Client: The target is an RRM domain-containing protein from Burkholderiaceae: MGELWIGNVEADVTPEEIKAFLGKYGLPPFDAIQYVPGSGDRPAVILTYENIDADTLRTFQPRIHNLFWKNRSIVVQVVPTRSEN

The starting antibody Fv, numbered sequentially along each chain, is: VH: DVQLQESGPSLVKPSQTLSLTCSVTGDIGAVDNLSWIRKFPGNRLEYMGYVLDNGSEYYNPSLKSRISITRDTSKNQYYLDLNSVTTEDTATYYCANMGFDYWGQGTLVTVSA VL: DIVLTQSPATLSVTPGNSVSLSCRASQSVEALLHWYQQKSHESPRLLIKAASERASGIPSRFSGSGSGTDFTLSINSVETEDFGMYFCQQGVTDPNTFGGGTKLEIK

In silico complex, binder last:
């Protein structure tokens, strides 16, 4: 299980828009999404991948980090895990 | 509906550069980034690589520094250059989107003296 | 490189019967295992992504299962249009390697 953080995303972004965006860069589909208010006006989402590990997500992260999307430069980070499963 | 099509020479001599073009037509917004794959005689498939619009790139180490993948978004075209070819580069070459749900029809390139 | 071993190399089946195709990885590929069909004179067609998710437009008689190192593509009630080559591919580690394929042919 791994989690992907996407910060500075447009506040009204839908799960469908995120999936379409990720697919253009060859990222796998996520299993769950959580919306997290950012510091100030920079909202974020956390994407959960139940069957893909954090180390694997780190190989995908450079494909989309710092892209300009929906009038914002997004910040993409892999959420650190507590274990090495 | 989106269509991908490879074009280029079908015969290349050893030591030359193999140059192919992938053209995207139709719903071009469905395929923003492309990758290249080749199929050798005997049904062995090899992922060759990609270059994305944010500078992220991957080239298969089996191709070392012989490969270059580039794009011209104003023409909706993507290019593959493979330098210093040998007969071992004889294969059918495909372009595909990053999710692999759209593929070109493939073009057979024979490397022969 | 991760080696994907597909078995059997050739599978002969009478239309209407069901079959299973195996893909075994030399090390874990988690759930990032994809299945493709390639018919004669056609390009590859994505069937299953991420081990079990059918691609758009793929008939429900195709299903995928497995995780880690052992994966199966199942075709329930094979139709004449299903004959051809089937390939697996891992997406976890560069280079994203392919299996050697299984040829599905009419018995």
């Amino acid at each position: 299980m791994g989690e992907l953080w996407i910060g500075n995303v447009e506040a009204d972004v839908t799960p469908e828009e995120i999936k379409a965006f990720l697919g253009k860069y060859g990222l796998p589909p996520f299993d769950a999404i959580q919306y997290v208010p950012g510091s100030g006006d920079r909202p974020a989402v956390i994407l959960t991948y139940e069957n893909i590990d954090a180390d694997t997500l780190r190989t995908f992260q450079p494909r989309i980090h710092n892209l300009f999307w929906k009038n914002r430069s997004i910040v993409v980070q892999v959420v650190p895990t507590r274990s090495e499963n | 509906d989106v269509q991908l099509q490879e074009s280029g020479p079908s015969l290349v001599k050893p030591s030359q550069t193999l140059s192919l073009t992938c053209s995207v037509t139709g719903d071009i917004g469905a395929v923003d980034n492309l990758s290249w794959i080749r199929k050798f005689p005997g049904n062995r498939l090899e992922y060759m690589g990609y270059v994305l619009d944010n500078g992220s790139e991957y080239y298969n180490p089996s191709l070392k520094s012989r490969i270059s993948i580039t794009r011209d978004t104003s023409k909706n075209q993507y290019y593959l250059d493979l330098n210093s070819v040998t007969t071992e580069d004889t294969a059918t070459y495909y372009c595909a989107n990053m999710g692999f749900d759209y593929w070109g029809q493939g073009t057979l390139v024979t490397v022969s003296a | 490189d991760i080696v994907l071993t597909q078995s059997p190399a050739t599978l002969s089946v009478t239309p209407g019967n069901s079959v299973s195709l195996s893909c075994r990885a030399s090390q874990s590929v988690e759930a990032l295992l994809h299945w493709y069909q390639q018919k004669s004179h056609e390009s590859p067609r994505l069937l299953i992504k991420a081990a079990s998710e059918r691609a758009s437009g793929i008939p429900s008689r195709f299903s995928g299962s497995g995780s880690g190192t052992d994966f199966t593509l199942s075709i329930n009630s094979v139709e004449t249009e299903d004959f051809g080559m089937y390939f697996c591919q891992q997406g976890v580690t560069d280079p994203n390697t392919f299996g050697g394929g299984t040829k599905l042919e009419i018995k």

Consultant: Every structure here, and every gain, loss or neutral effect, is a computational estimate rather than a measurement.

Client: What happens with heavy-chain Y50→R and L52→D?

Consultant: Computed binding goes down sharply. Both original residues lie against target R63, and the tyrosine also hydrogen-bonds to it. The mutant has no reliable modelled pose. An arginine facing an arginine may be repelled, and aspartate removes a nonpolar surface, but their effects cannot be separated. The starting design remains the current lead.

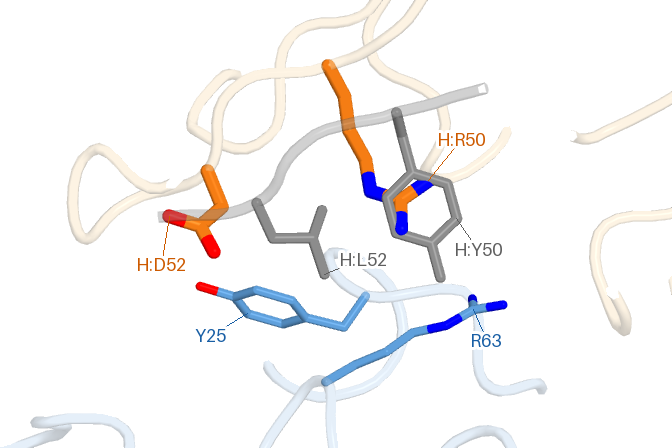
Heavy-chain Y50→R and L52→D with target Y25 and R63, showing old side chains in gray, new ones in orange and target residues in blue. These views use one predicted model apiece and draw its polar contacts as dashes; the text goes by what most predictions agree on, which may be fewer bonds.

Client: What about heavy-chain D32→I with light-chain L32→T?

Consultant: This is expected to be a far weaker binder, and its placement is uncertain. Isoleucine cannot keep the aspartate's salt bridge to target K24. The leucine sits against target P28, I52 and F60, a hydrophobic patch that a smaller, more polar threonine probably covers poorly.

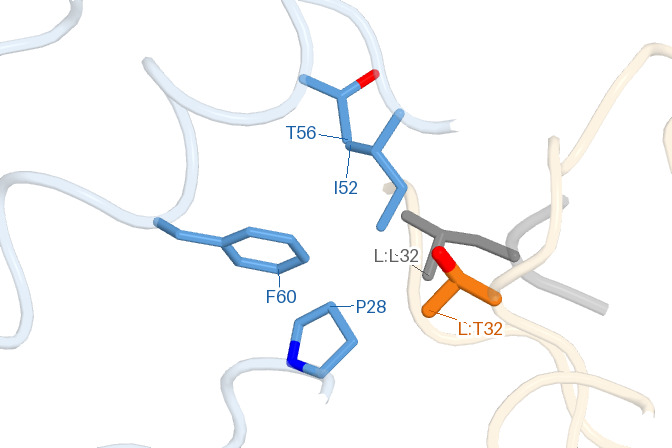
Light-chain L32→T beside target P28, I52, T56 and F60.

Client: And light-chain G91→N alone?

Consultant: It is predicted to be tolerated, with binding about the same. Glycine and asparagine both only graze target F60, so the amide seems to add nothing useful. The mutation is not kept.

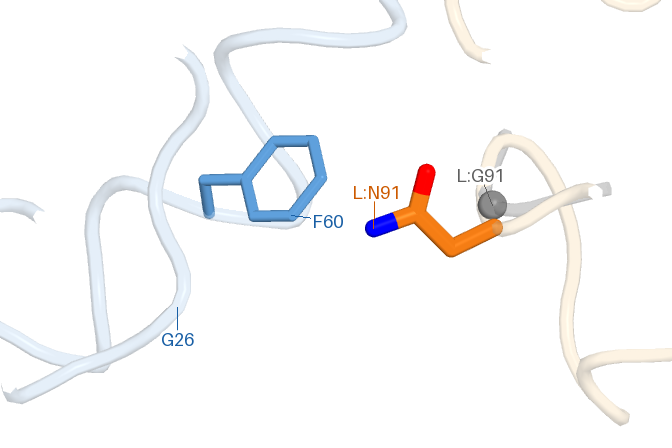
Light-chain G91→N with target G26 and F60.

Client: How do light-chain E30→M and V92→F fare?

Consultant: The pair is predicted to be severely damaging. Although the glutamate sits near the like charge of target D53, it hydrogen-bonds to that residue's backbone and to target T56, which the valine also touches. Methionine would give up those bonds, and phenylalanine may be too bulky, but there is no trustworthy pose to confirm either idea.

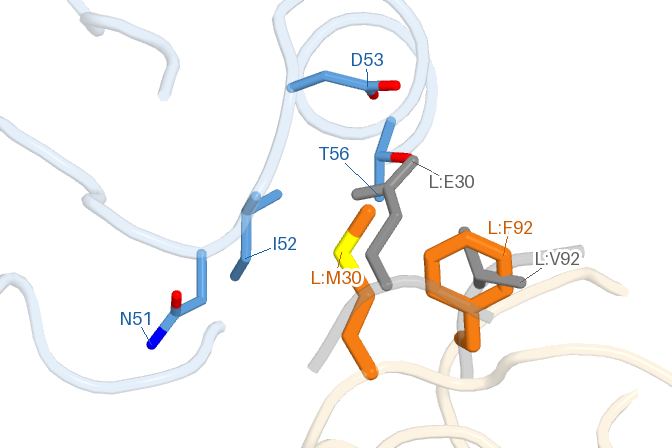
Light-chain E30→M and V92→F near target N51, I52, D53 and T56.

Client: Suppose the heavy chain takes D32→G, L52→H and G99→L.

Consultant: That design is predicted to bind far more weakly. It removes the salt bridge to target K24, replaces the leucine against target R63, and adds bulk where glycine skims target G23 and G26. The modelled complex is too uncertain to show which matters most.

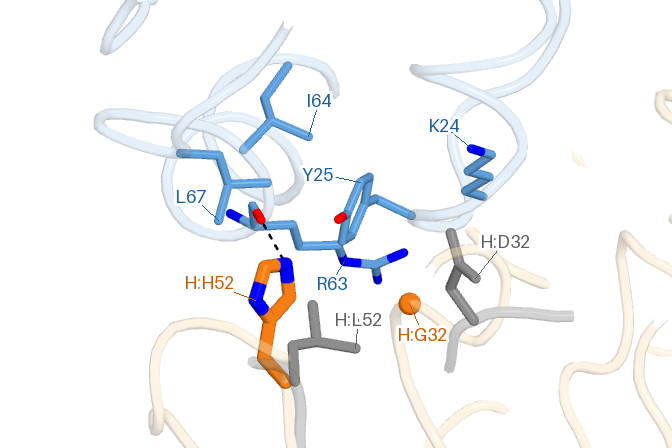
Heavy-chain L52→H and D32→G with target K24, Y25, R63, I64 and L67.

Client: What does heavy-chain G99→S do by itself?

Consultant: Computed binding goes up. Serine rests against target G23, which glycine hardly reaches, and heavy-chain L52 gains contact with target Y25. A small side chain plausibly fills a gap beside the target's glycine, where the backbone is exposed. This design becomes the current lead.

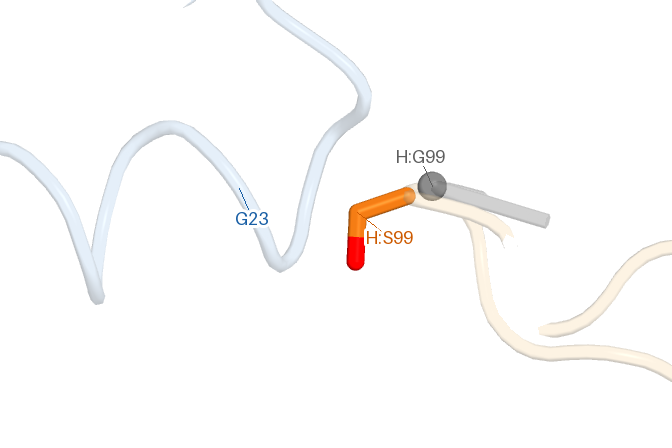
Heavy-chain G99→S beside target G23.

Client: On that background, what about heavy-chain G29→A with light-chain E30→I and V92→I?

Consultant: Computed binding goes down steeply, so none is kept. The alanine retains the backbone hydrogen bond to target K24, and light-chain I92 still meets target T56. Light-chain I30, however, trades the hydrogen bonds to target D53 and T56 for contact with target N51. Light-chain A31 loses its hold on that asparagine, and heavy-chain S99 leaves target G23. New links, including a salt bridge from light-chain D94 to target R63, apparently do not compensate.

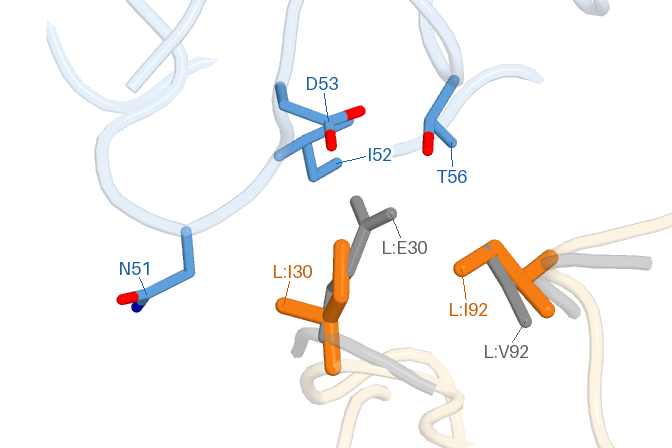
Light-chain E30→I and V92→I with target N51, I52, D53 and T56.

Client: How about heavy-chain D32→P and light-chain A31→I?

Consultant: Together they are predicted to be advantageous, and both join the current lead. Proline lies against target K24 in place of the salt bridge. Isoleucine gives up alanine's backbone hydrogen bond to target N51 but touches both N51 and I52, while light-chain A50 and E53 lose contact with target P29. Added nonpolar contact, and perhaps a stiffer loop, may outweigh these losses, though neither mutation can take the credit alone.

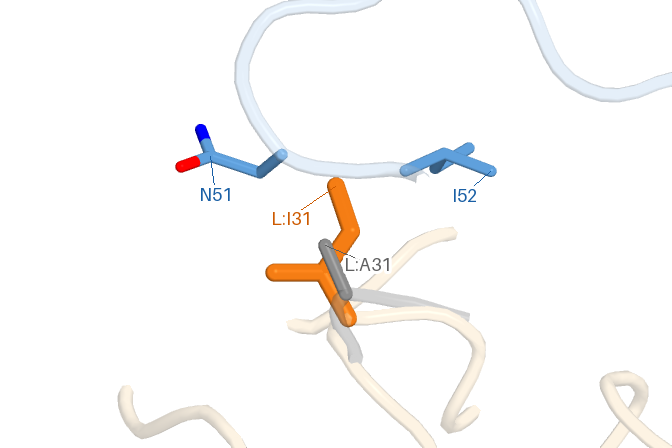
Light-chain A31→I beside target N51 and I52.

Client: What comes of heavy-chain M98→Y with light-chain G91→A?

Consultant: The design is expected to be a much weaker binder. Methionine lies along target K24 and Y25. Tyrosine leaves K24, keeps Y25, reaches G26 and hydrogen-bonds to R63 on the target. Meanwhile heavy-chain N33 and Y50 lose their packing against target Y25 and R63, respectively, suggesting that the rigid ring displaces its neighbors. The alanine, like glycine, scarcely reaches target F60.

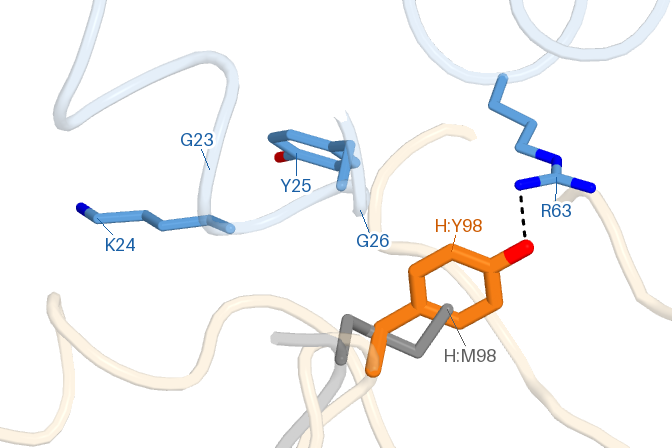
Heavy-chain M98→Y among target G23, K24, Y25, G26 and R63.

Client: And heavy-chain A30→K with light-chain E30→Q and G91→Y?

Consultant: This design is predicted to bind more tightly and becomes the current lead. Glutamine keeps the hydrogen bonds to target T56 and the target D53 backbone without placing a negative charge near that aspartate. Tyrosine makes real contact with target F60, while lysine, like the alanine before it, only brushes target K24. Charge relief and aromatic contact are both plausible causes, but the mutations are not isolated.

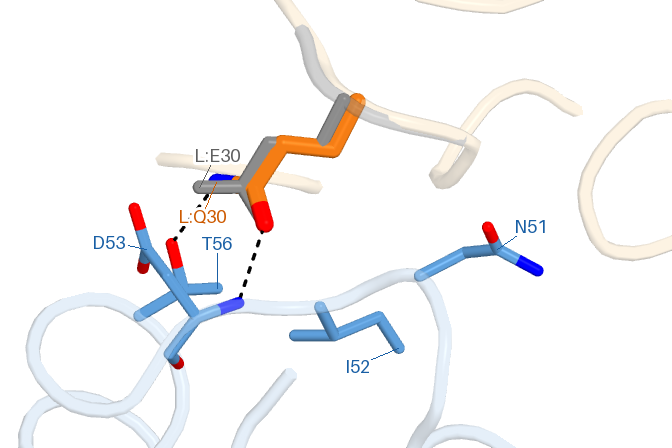
Light-chain E30→Q with target N51, I52, D53 and T56.

Client: What if heavy-chain M98→L is paired with light-chain Q30→S?

Consultant: Computed binding goes down, and the current lead stands. Leucine keeps methionine's contact with target Y25 but loses target K24. Serine bonds to the backbone of target N51 instead of target D53 and T56, probably because it is too short to span them. Heavy-chain N54 also loses its bond to the target R63 backbone.

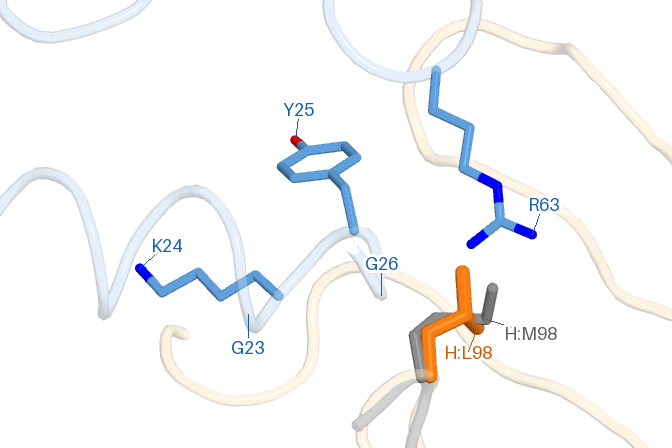
Heavy-chain M98→L among target G23, K24, Y25, G26 and R63.

Client: How do heavy-chain L52→W and light-chain V92→Q compare?

Consultant: They are predicted to be very damaging. Tryptophan keeps leucine's contact with target R63 and adds target Y25, but may crowd the site: heavy-chain N33 and Y50 lose packing there, and heavy-chain D53 loses its hydrogen bond to Y25. Glutamine only skims target T56, where valine fits closely.

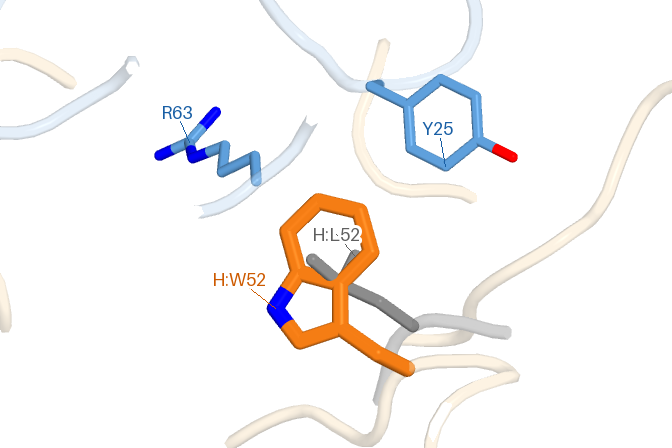
Heavy-chain L52→W beside target Y25 and R63.

Client: What is the effect of heavy-chain G29→D?

Consultant: Computed binding is essentially unchanged. Both residues hydrogen-bond to target K24 through their backbone, which likely explains why this side chain makes little difference. The current lead keeps glycine.

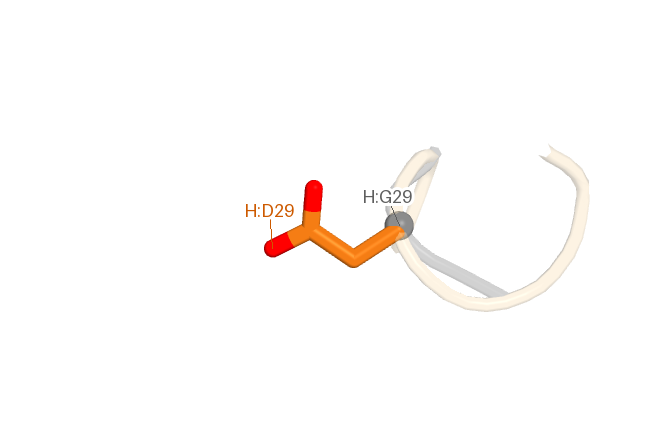
Heavy-chain G29→D, with no target residue near enough to be drawn.

Client: And light-chain Y91→F?

Consultant: It is predicted to be tolerated, with no real gain, so tyrosine stays. Phenylalanine makes only glancing contact with target G26, P28 and F60. Neither the hydroxyl nor tyrosine's closer fit against F60 therefore seems essential.

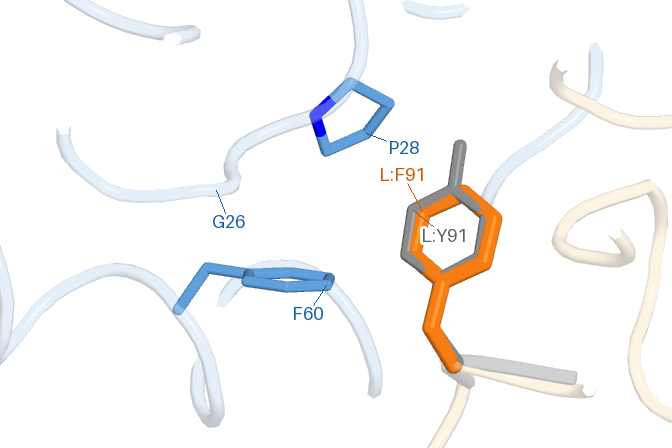
Light-chain Y91→F with target G26, P28 and F60.

Client: What about light-chain I31→W?

Consultant: That single mutation is expected to give a far weaker binder. Tryptophan still touches target N51 but loses target I52. The site appears to suit a compact aliphatic side chain that can meet the target's isoleucine better than a broad ring can.

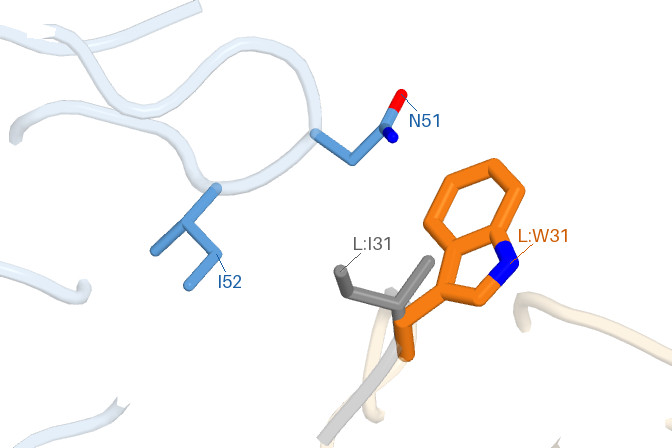
Light-chain I31→W beside target N51 and I52.

Client: How does a design with light-chain L32→Y and D94→Y fare?

Consultant: It is predicted to bind much more weakly, and no dependable pose emerges. The aspartate is only marginally in contact with target R63, whereas the leucine nestles among target P28, I52 and F60. Tyrosine may overfill that patch, although the other mutation could contribute.

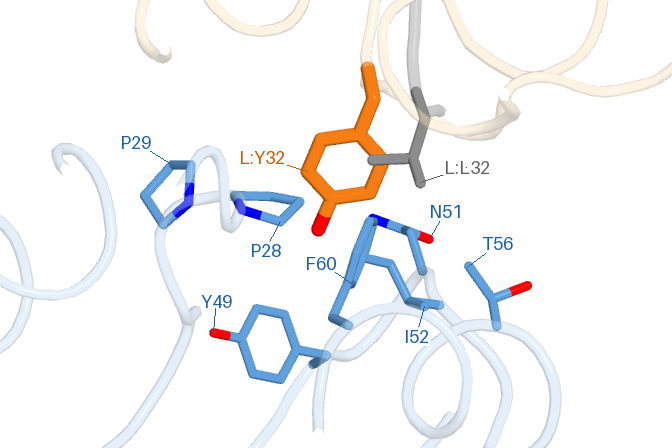
Light-chain L32→Y amid target residues including P28, I52 and F60.

Client: What happens with heavy-chain P32→D, N33→D and N54→L?

Consultant: Computed binding goes down. Heavy-chain D32 regains the salt bridge to target K24 and hydrogen-bonds to target Y25. But replacing the asparagines removes hydrogen bonds to the backbones of target K24 and R63, even though contacts with target Y25 and L67 persist. Heavy-chain D53 also lets go of Y25, and heavy-chain Y50 of R63. The salt bridge seems not to repay the disrupted network.

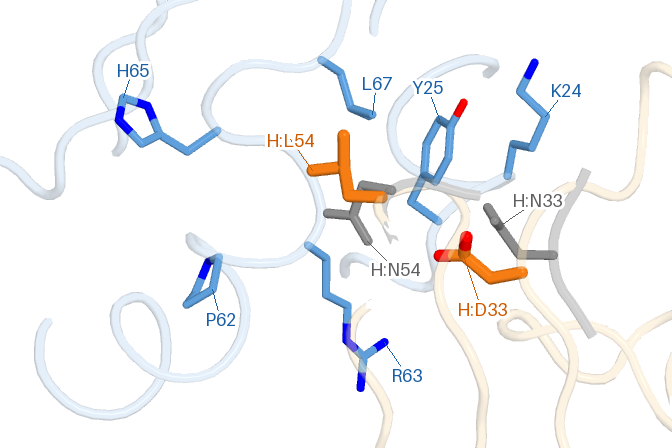
Heavy-chain N54→L and N33→D with target K24, Y25, P62, R63, H65 and L67.

Client: Which design is best overall?

Consultant: The current lead, carrying heavy-chain A30→K, D32→P and G99→S with light-chain E30→Q, A31→I and G91→Y. It is expected to be a far stronger binder than the starting design, and its interface is modelled with confidence.

Its sequence is: VH: DVQLQESGPSLVKPSQTLSLTCSVTGDIGKVPNLSWIRKFPGNRLEYMGYVLDNGSEYYNPSLKSRISITRDTSKNQYYLDLNSVTTEDTATYYCANMSFDYWGQGTLVTVSA VL: DIVLTQSPATLSVTPGNSVSLSCRASQSVQILLHWYQQKSHESPRLLIKAASERASGIPSRFSGSGSGTDFTLSINSVETEDFGMYFCQQYVTDPNTFGGGTKLEIK

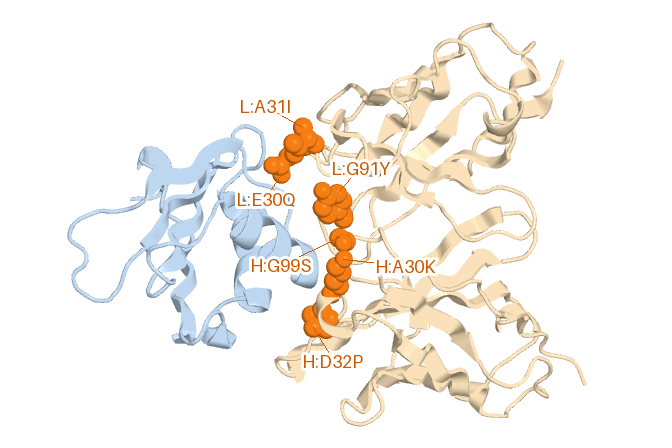
The whole final complex, with the target in pale blue, the binder in pale orange and side chains that differ from the start as orange spheres.

Client: So what does this target want from a binder?

Consultant: The predictions favor a heavy chain that surrounds target K24, Y25 and R63 without crowding them. On that chain, P32, Y50, L52 and a flexible M98 supply close contact, N33, D53 and N54 supply hydrogen bonds, and a small S99 reaches target G23. A salt bridge to target K24 appears dispensable.

On the light chain, they favor medium-sized aliphatic residues: I31 against target N51 and I52, L32 in the patch of target P28, I52 and F60, and V92 against target T56. Light-chain position 30 seems best served by a neutral polar side chain long enough to bond to target D53 and T56. Light-chain position 91 and heavy-chain position 29 allow some variety.

The predictions disfavor tryptophan at light-chain 31. They also disfavor designs that strip the hydrogen bonds from light-chain 30 or heavy-chain 33 and 54, or put aromatic rings at heavy-chain 52 and 98 or light-chain 32 and 92, though that evidence comes from combined mutations. New contacts appear to help most when they leave the neighboring network around target Y25 and R63 intact.